The target is a bacterial RNA pyrophosphohydrolase: MSIDLKEKKYRKCVGIMILNQEKKILVGKRIDHPSGFWQMPQGGIDNNEEPEEAVWREMKEEIGTNKAKLIKVSEQWISYDIPQKTLNTLPWGKKYIGQTQKWFAFKFTGDNKDIDVGTKNPEFSEWKWAEMSTMVDNIVPFKRDVYSKILKEFKDIF

The starting binder is a nanobody, numbered sequentially along its chain: QVQLVESGGGLVQPGGSLRLSCAASGFSFIKATMNWYRQVPGQGLEWVTSIESDGDTYYADSVKGRFTVSRDNPKSTVSLQMNSLKPEDTGVYYCMAIPDIFDGFFHWGQGTQVTVSS

Folding the sequences together gives this model.
């Protein structure tokens, strides 16, 4: 049974940029990455869920706290494709060809002790406050263009 | 640390059955795409079957109707029921996990030998 190749779909997701008082960005180290890249929290939007609902749920799920104040929401959805290497190893038709993400920037209003990446289904082994200048270099290479777009979109809050 | 441990391989006569199992740890199993591959003697690595996080399944033409993949999310286990086995099914079967297909990282198990022979 073949999948209709004209039906291409991007999974809808939210991205979370959290800034501390020093304008450093919260990043986590993916537990499933062999090279130890550092990533801002992100996650899928559930069926019948608005991006604004999803972002608070994902924040709690990934870093264990929602003590944050919204500063800015990206004007556009920022998209990227599944890496070609992944597509080549999955020879059936794909339900999704990539992700499309609405990004939300927050000011952190908690204490560092409120951040807990050891959640029920953890995605990060560690977390830190990262300098904006290191973000593109420290993300997995295929996401560097997306991270550049995110940082450009939120340039005015720095 | 990501771990995938296959079991259930062995020697079986043509027409017989085996059930392979793969126990997974070190990642969010419920979000992962789980896969079976095999290394057949004299051939390259061959995709056999996949099961997505939502339970959708896909099969190589050579195994459709004979093999059934399933997952048990509470136990973080993927299984492969292999029926009507043929000598050409002989090979090392590998469990492969893609914890998040949007990030392109793959993890492989050590493999389990399946031998179909008179």
């Amino acid at each position: 049974m073949s999948i209709d190749l004209k039906e291409k779909k991007y999974r809808k997701c939210v991205g979370i940029m959290i800034l501390n008082q020093e304008k450093k960005i919260l990043v986590g180290k993916r537990i499933d990455h062999p090279s130890g890249f550092w990533q801002m929290p992100q996650g899928g939007i559930d069926n019948n869920e608005e991006p604004e609902e999803a972002v608070w749920r994902e924040m709690k799920e990934e870093i264990g706290t929602n003590k944050a104040k919204l500063i800015k929401v990206s004007e556009q959805w920022i998209s990227y494709d599944i890496p070609q290497k992944t597509l080549n190893t999955l020879p059936w038709g794909k339900k999704y060809i990539g992700q499309t993400q609405k990004w939300f920037a927050f000011k952190f209003t908690g204490d560092n002790k409120d951040i807990d990446v050891g959640t029920k289904n953890p995605e990060f082994s560690e977390w830190k406050w990262a300098e904006m200048s290191t973000m593109v270099d420290n993300i997995v290479p295929f996401k560097r263009d997306v991270y550049s777009k995110i940082l450009k979109e939120f340039k005015d809050i720095f | 640390q990501v771990q995938l441990v296959e079991s259930g391989g062995g020697l079986v006569q043509p027409g017989g059955s085996l059930r392979l199992s793969c126990a997974a740890s070190g990642f969010s199993f419920i979000k992962a795409t789980m896969n079976w591959y095999r290394q057949v003697p004299g051939q390259g690595l061959e995709w056999v079957t996949s099961i997505e996080s939502d339970g959708d399944t896909y099969y190589a033409d050579s195994v459709k109707g004979r093999f059934t993949v399933s997952r048990d999310n509470p136990k973080s286990t993927v299984s492969l029921q292999m029926n009507s086995l043929k000598p050409e099914d002989t090979g090392v079967y590998y469990c492969m996990a893609i914890p998040d297909i949007f990030d392109g990282f793959f993890h492989w198990g050590q493999g389990t030998q399946v031998t179909v022979s008179s």

All structures and binding effects here are model predictions, so experiments might show something different.

The first mutant, S28D+S50W+I98Y, is far less likely to bind than the starting design, by the model. Originally, the binder's S28 in CDR1 grazes target N121, S50 in CDR2 rests against target W92, and I98 in CDR3 lies against target L90. The mutant cannot be placed on the target with any confidence, so there are no new contacts to read. Two large aromatics may crowd the L90/W92 patch, but three simultaneous changes leave the cause open. The starting design remains the running best.

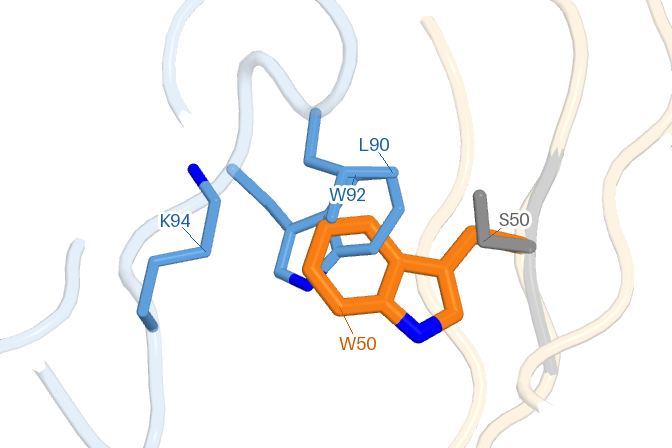
S50W, laid onto the earlier design's pose, is shown by target L90, W92 and K94, with the old side chain in gray, the new one in orange and target residues in blue. In every panel, a dashed line is a polar contact in that particular model; the discussion ignores those that don't recur across predictions.

G104R, in CDR3, is predicted to bind much worse. The glycine sits just within reach of target P83 and T86, and with arginine there the model finds no reliable arrangement for the complex. Glycine takes almost no room and allows backbone angles that other residues resist, so a long, charged side chain could disturb either the fit or the shape of the loop. G104 stays.

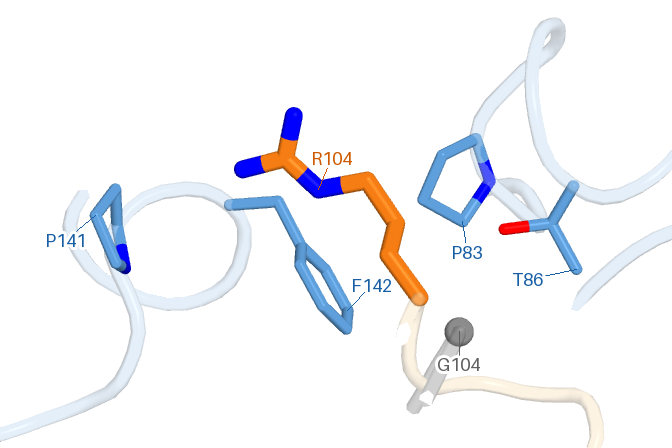
G104R is shown with target P83, T86, P141 and F142.

With Y58W in CDR2, predicted binding is about the same. Tyrosine and tryptophan both lie against target W92, and the larger ring finds no additional partner. Elsewhere, binder I30 meets target N121, and binder K31 and D56 form salt bridges with target E62 and K95, without any net benefit. Either aromatic seems adequate here, and the running best keeps its tyrosine.

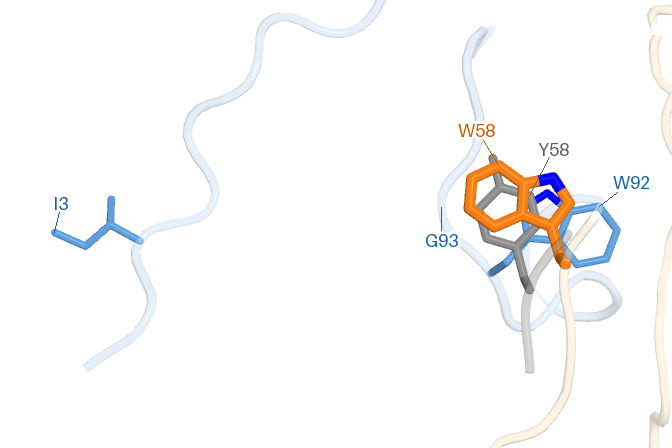
Y58W is shown with target I3, W92 and G93.

F106I, in CDR3, makes the nanobody more likely to bind, by the model. The phenylalanine lies along target K85, T86 and T89, whereas isoleucine touches only T89. In exchange, binder I98 reaches target T86 and binder D100 forms a salt bridge with target R30, although binder D103 now sits near the similarly charged target D32. The smaller side chain may let the rest of the loop settle more favorably against the target. This mutant becomes the running best.

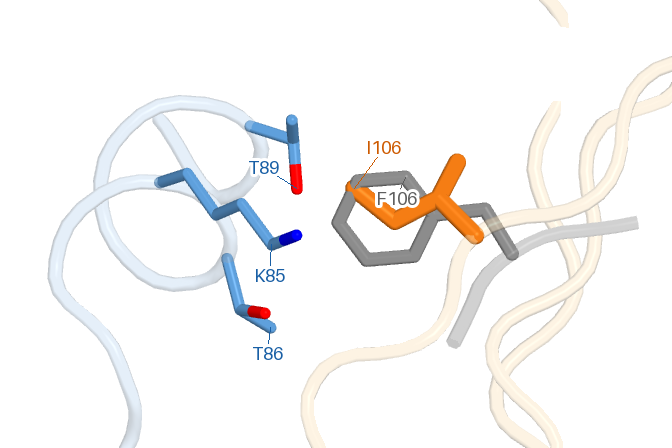
F106I is shown with target K85, T86 and T89.

On that background, S28D+D100N+D103P is predicted to bind far worse. Binder S28 has no consistent partner, but the two CDR3 aspartates do: D100 pairs with target R30, and D103 forms salt bridges with R30 and K143 as well as a hydrogen bond to H33. The mutant yields no trustworthy complex. Removing both negative charges from this basic site is a plausible cause, and proline also constrains the backbone. Still, S28D appears in the first mutant too and cannot be cleared. None of these changes is kept.

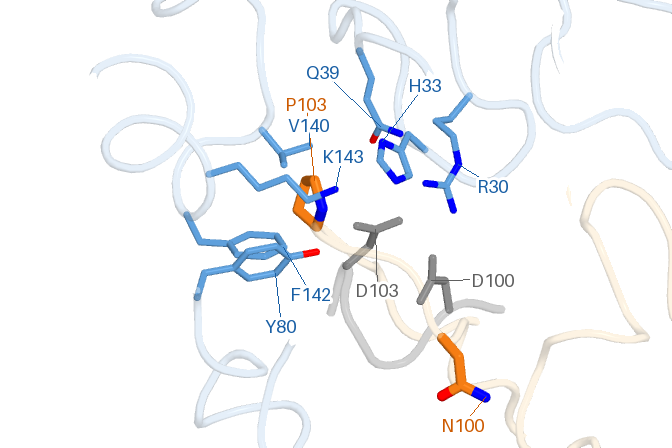
D103P and D100N, laid onto the earlier design's pose, are shown with target R30, H33, Q39, Y80, V140, F142 and K143.

For I30S+P99D+F105Y, the model also gives a much lower likelihood of binding. In the running best, I30 in CDR1 makes no steady contact, while in CDR3, P99 leans on target D32 and F105 sits against target H33, P34 and V140. The mutant's position on the target is too uncertain to interpret. P99D is a reasonable suspect, since it trades a rigid residue for an acid beside another acid, but it is not tested alone. The F106I design stays in place.

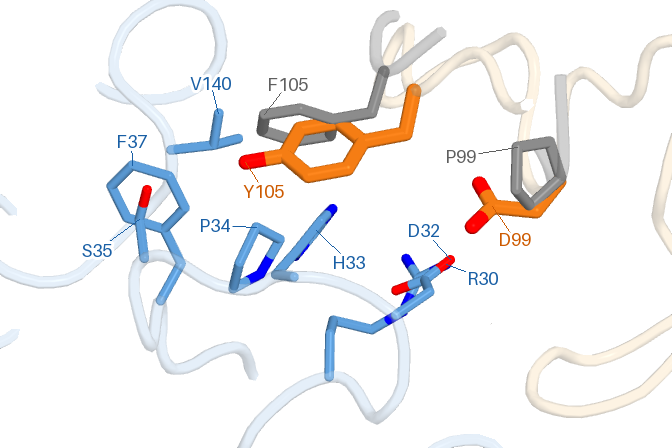
F105Y and P99D are shown with target R30, D32, H33, P34, S35, F37 and V140.

G26S leaves the predicted binding essentially unchanged. This CDR1 glycine only brushes target I31 and D32, and serine just brushes I31. A small polar side chain at the rim apparently has little to gain or disrupt, and the change is not carried forward.

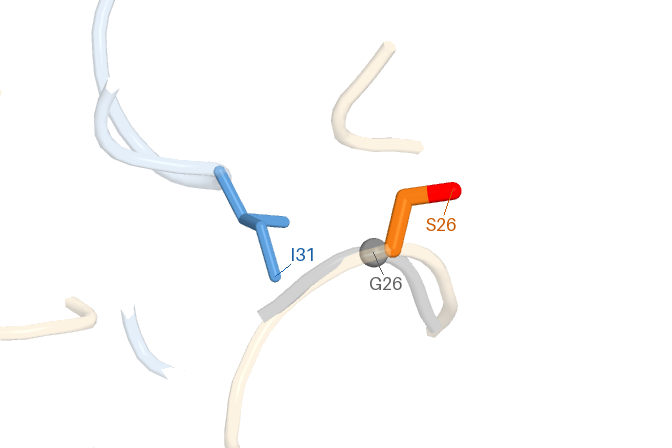
G26S is shown with target I31.

The CDR3 pair D100H+I106Q is predicted to bind worse. Histidine still lies against target R30 and adds a hydrogen bond to target E123, but the aspartate's salt bridge is gone. Glutamine keeps the contact with target T89 and hydrogen bonds to it. Binder I98 loses target T86 and binder D103 loses its hydrogen bond to target H33, while CDR1 picks up contacts with target N121 and E58. The new polar contacts may not repay the lost charge pairing, though either change could be responsible. Both are dropped.

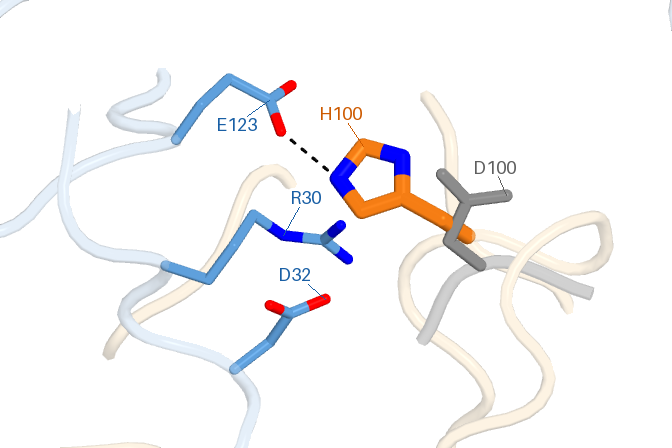
D100H is shown with target R30, D32 and E123.

I30L+D103E+F105Y is more likely to bind than the running best, by the model. Binder L30 only skims target N121, and Y105 covers the same target H33, P34 and V140 as the phenylalanine. The clearest difference is at binder position 103. Glutamate keeps the salt bridges to target R30 and K143 and the hydrogen bond to H33, adds a hydrogen bond to Q42, and no longer shows the unfavorable approach to D32. Its extra methylene may position the charge better, although this mutant cannot divide the credit. All three changes enter the running best, which also shows that F105Y can be tolerated despite its appearance in an earlier poor mutant.

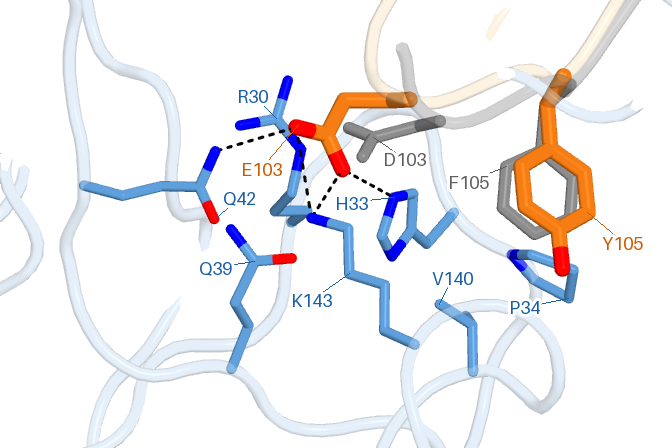
D103E and F105Y are shown with target R30, H33, P34, Q39, Q42, V140 and K143.

Adding T33I+I101L gives a design predicted to bind far better. In CDR1, T33 touches target W92, whereas isoleucine sits against L90 and K94. In CDR3, I101 contacts target I82 and L90, whereas leucine contacts I82 and K94. Both new side chains thus meet the same lysine, whose long hydrocarbon stem can serve as a nonpolar surface. Together they plausibly fill this greasy region more snugly, but their separate shares are unknown. Both are carried into the new running best.

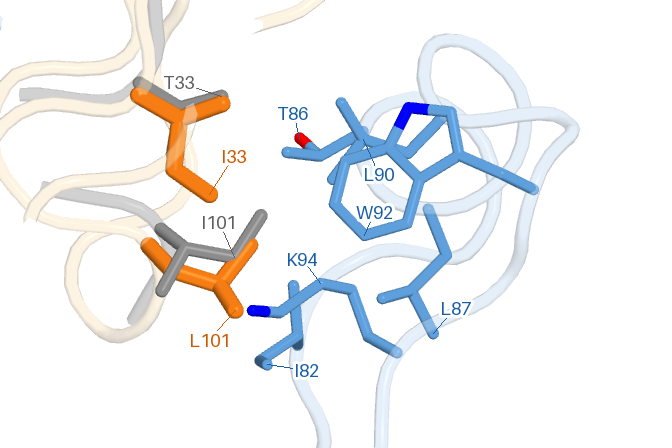
I101L and T33I are shown with target I82, T86, L87, L90, W92 and K94.

Y105D makes binding less likely, by the model. In the running best, this CDR3 tyrosine spans target H33, P34, V140 and F142. Aspartate keeps H33 and P34 and hydrogen bonds to the H33 backbone, but it loses V140 and F142 and brings a negative charge next to target D32. Lost nonpolar contact and charge repulsion probably both contribute, and the tyrosine is retained.

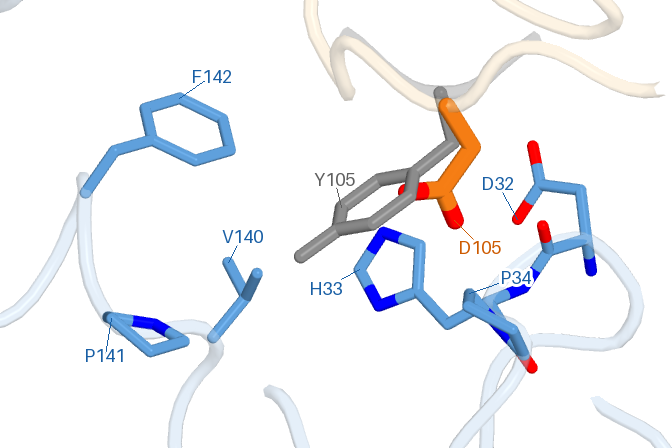
Y105D is shown with target D32, H33, P34, V140, P141 and F142.

The reversion E103D is predicted to bind worse. Aspartate still forms salt bridges with target R30 and K143, but it loses the hydrogen bonds to H33 and Q42 and sits near the acidic target E123. Because the charge is unchanged and nothing else is mutated, this isolates a preference for glutamate. The likely reason is reach, with the longer side chain satisfying the basic residues and the hydrogen bond partners at once. E103 stays.

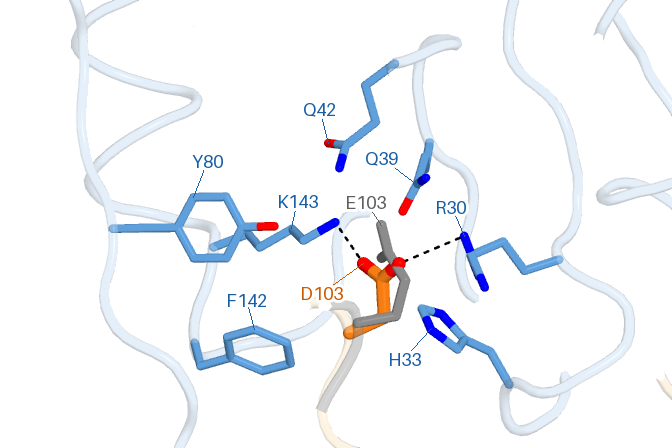
E103D is shown with target R30, H33, Q39, Q42, Y80, F142 and K143.

With L101M, the predicted likelihood of binding falls sharply. Leucine touches target I82 and K94, while methionine keeps only I82. An unfavorable approach between binder D100 and target E123 disappears, but that does not rescue the mutant. Branched leucine may fill the space better than flexible, unbranched methionine, though the contacts alone hardly explain so large a drop. The running best keeps L101.

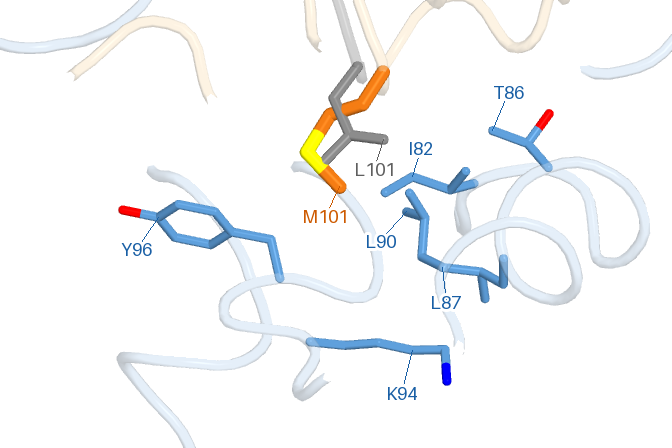
L101M is shown with target I82, T86, L87, L90, K94 and Y96.

I33T+E103M is predicted to bind much worse as well. Back to threonine, binder position 33 gives up target L90 and K94 and only grazes W92. Methionine at 103 lies against target R30 and V140 but makes none of glutamate's salt bridges or hydrogen bonds. Binder M96 also loses target T89, and binder Y105 loses V140. With a nonpolar patch and a charged site disturbed together, the loss cannot be pinned on either, and neither change is adopted.

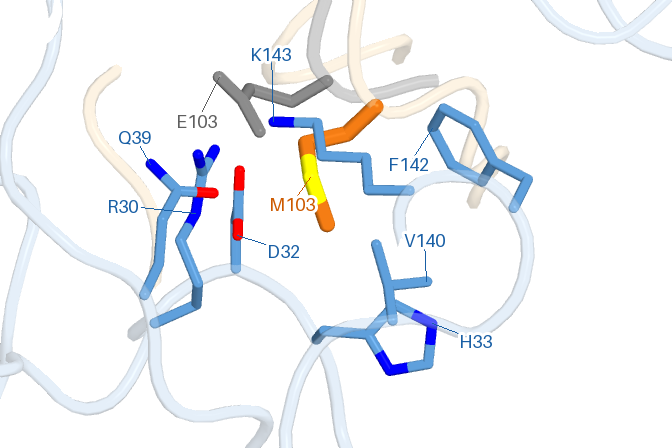
E103M is shown with target R30, D32, H33, Q39, V140, F142 and K143.

By the model, G104T+Y105T in CDR3 is far less likely to bind. G104 hydrogen bonds to target T86 through its backbone, whereas threonine presses against P83, T86 and F142 without that bond. T105 touches target D32 and H33 and bonds to the D32 backbone, but gives up P34, V140 and F142. Binder E103 loses its R30 salt bridge and a hydrogen bond to H33, and binder M96 loses T89, while binder D54 gains a salt bridge with target K95. This suggests a displaced loop, consistent with the G104R result, although the missing aromatic may matter too. The running best is unchanged.

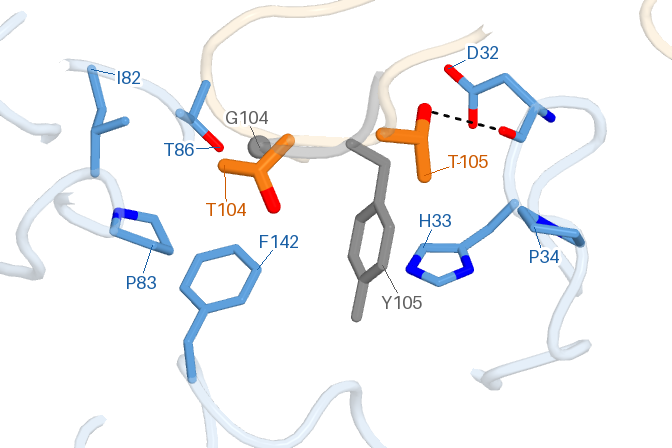
Y105T and G104T are shown with target D32, H33, P34, I82, P83, T86 and F142.

S50V+E52Y+I106T is predicted to bind far worse. In CDR2, S50 hydrogen bonds to target W92, and E52 lies against W92 while forming a salt bridge with K94. Valine merely brushes target L90, and tyrosine turns to K95 and the G93 backbone, so both leave W92. CDR3 position 106 makes only light contact with either residue. Binder D54 and D56 gain salt bridges with target K95, but binder E103 loses hydrogen bonds to H33 and Q42, and binder M96 loses T89. A weaker hold on W92 and K94 may be shifting the whole interface, though no single change is isolated. The mutant is set aside.

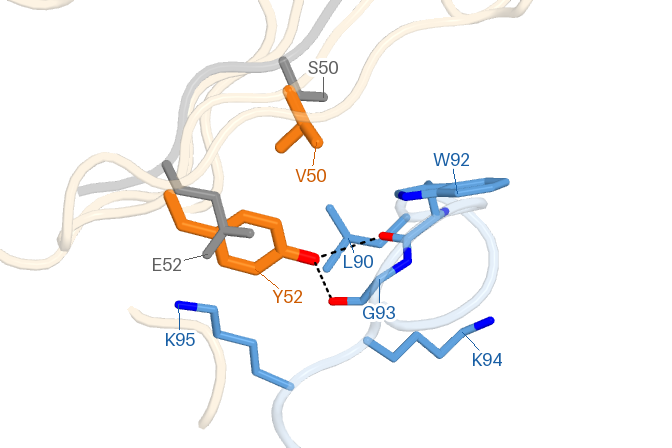
E52Y and S50V are shown with target L90, W92, G93, K94 and K95.

The best design overall carries I30L+T33I+I101L+D103E+F105Y+F106I. It has a confidently modelled interface and is predicted to bind far better than the starting nanobody.

Its sequence is: QVQLVESGGGLVQPGGSLRLSCAASGFSFLKAIMNWYRQVPGQGLEWVTSIESDGDTYYADSVKGRFTVSRDNPKSTVSLQMNSLKPEDTGVYYCMAIPDLFEGYIHWGQGTQVTVSS

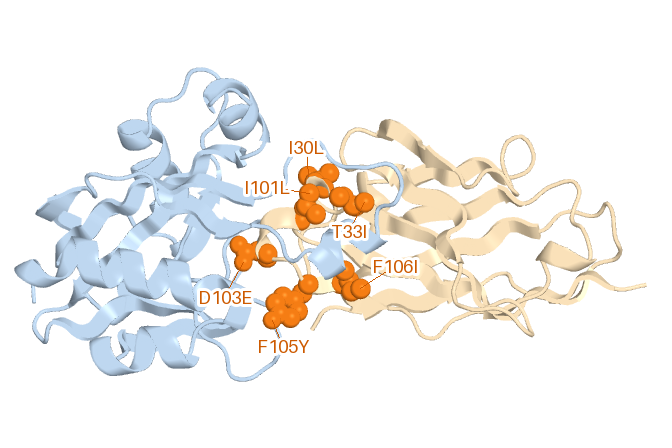
The final complex is shown with the target in pale blue, the binder in pale orange and the side chains that differ from the start as orange spheres.

Against this target, the predictions favor a binder that serves both a basic site and a nonpolar patch. The basic site around target R30 and K143 takes acids at binder positions 100 and 103, with glutamate preferred at 103, where it also reaches H33 and Q42. The patch formed by target I82, L90 and the stem of K94 suits branched hydrophobic residues, here I33, I98 and L101. Target W92 is held by binder W47, S50, E52 and an aromatic at 58, with E52 also pairing with K94. Binder F102 sits among target R11, I82, Y96, G98 and Q99, although it is never varied.

The model also favors glycine at binder position 104, an aromatic at 105 over target H33, P34 and V140, and isoleucine over phenylalanine at 106. It argues against methionine at 101, arginine at 104 and an acid at 105 beside target D32. With less certainty, since these come from combined changes, avoid neutralizing 100 or 103, putting an acid at 99, or enlarging the residues at 50 and 52.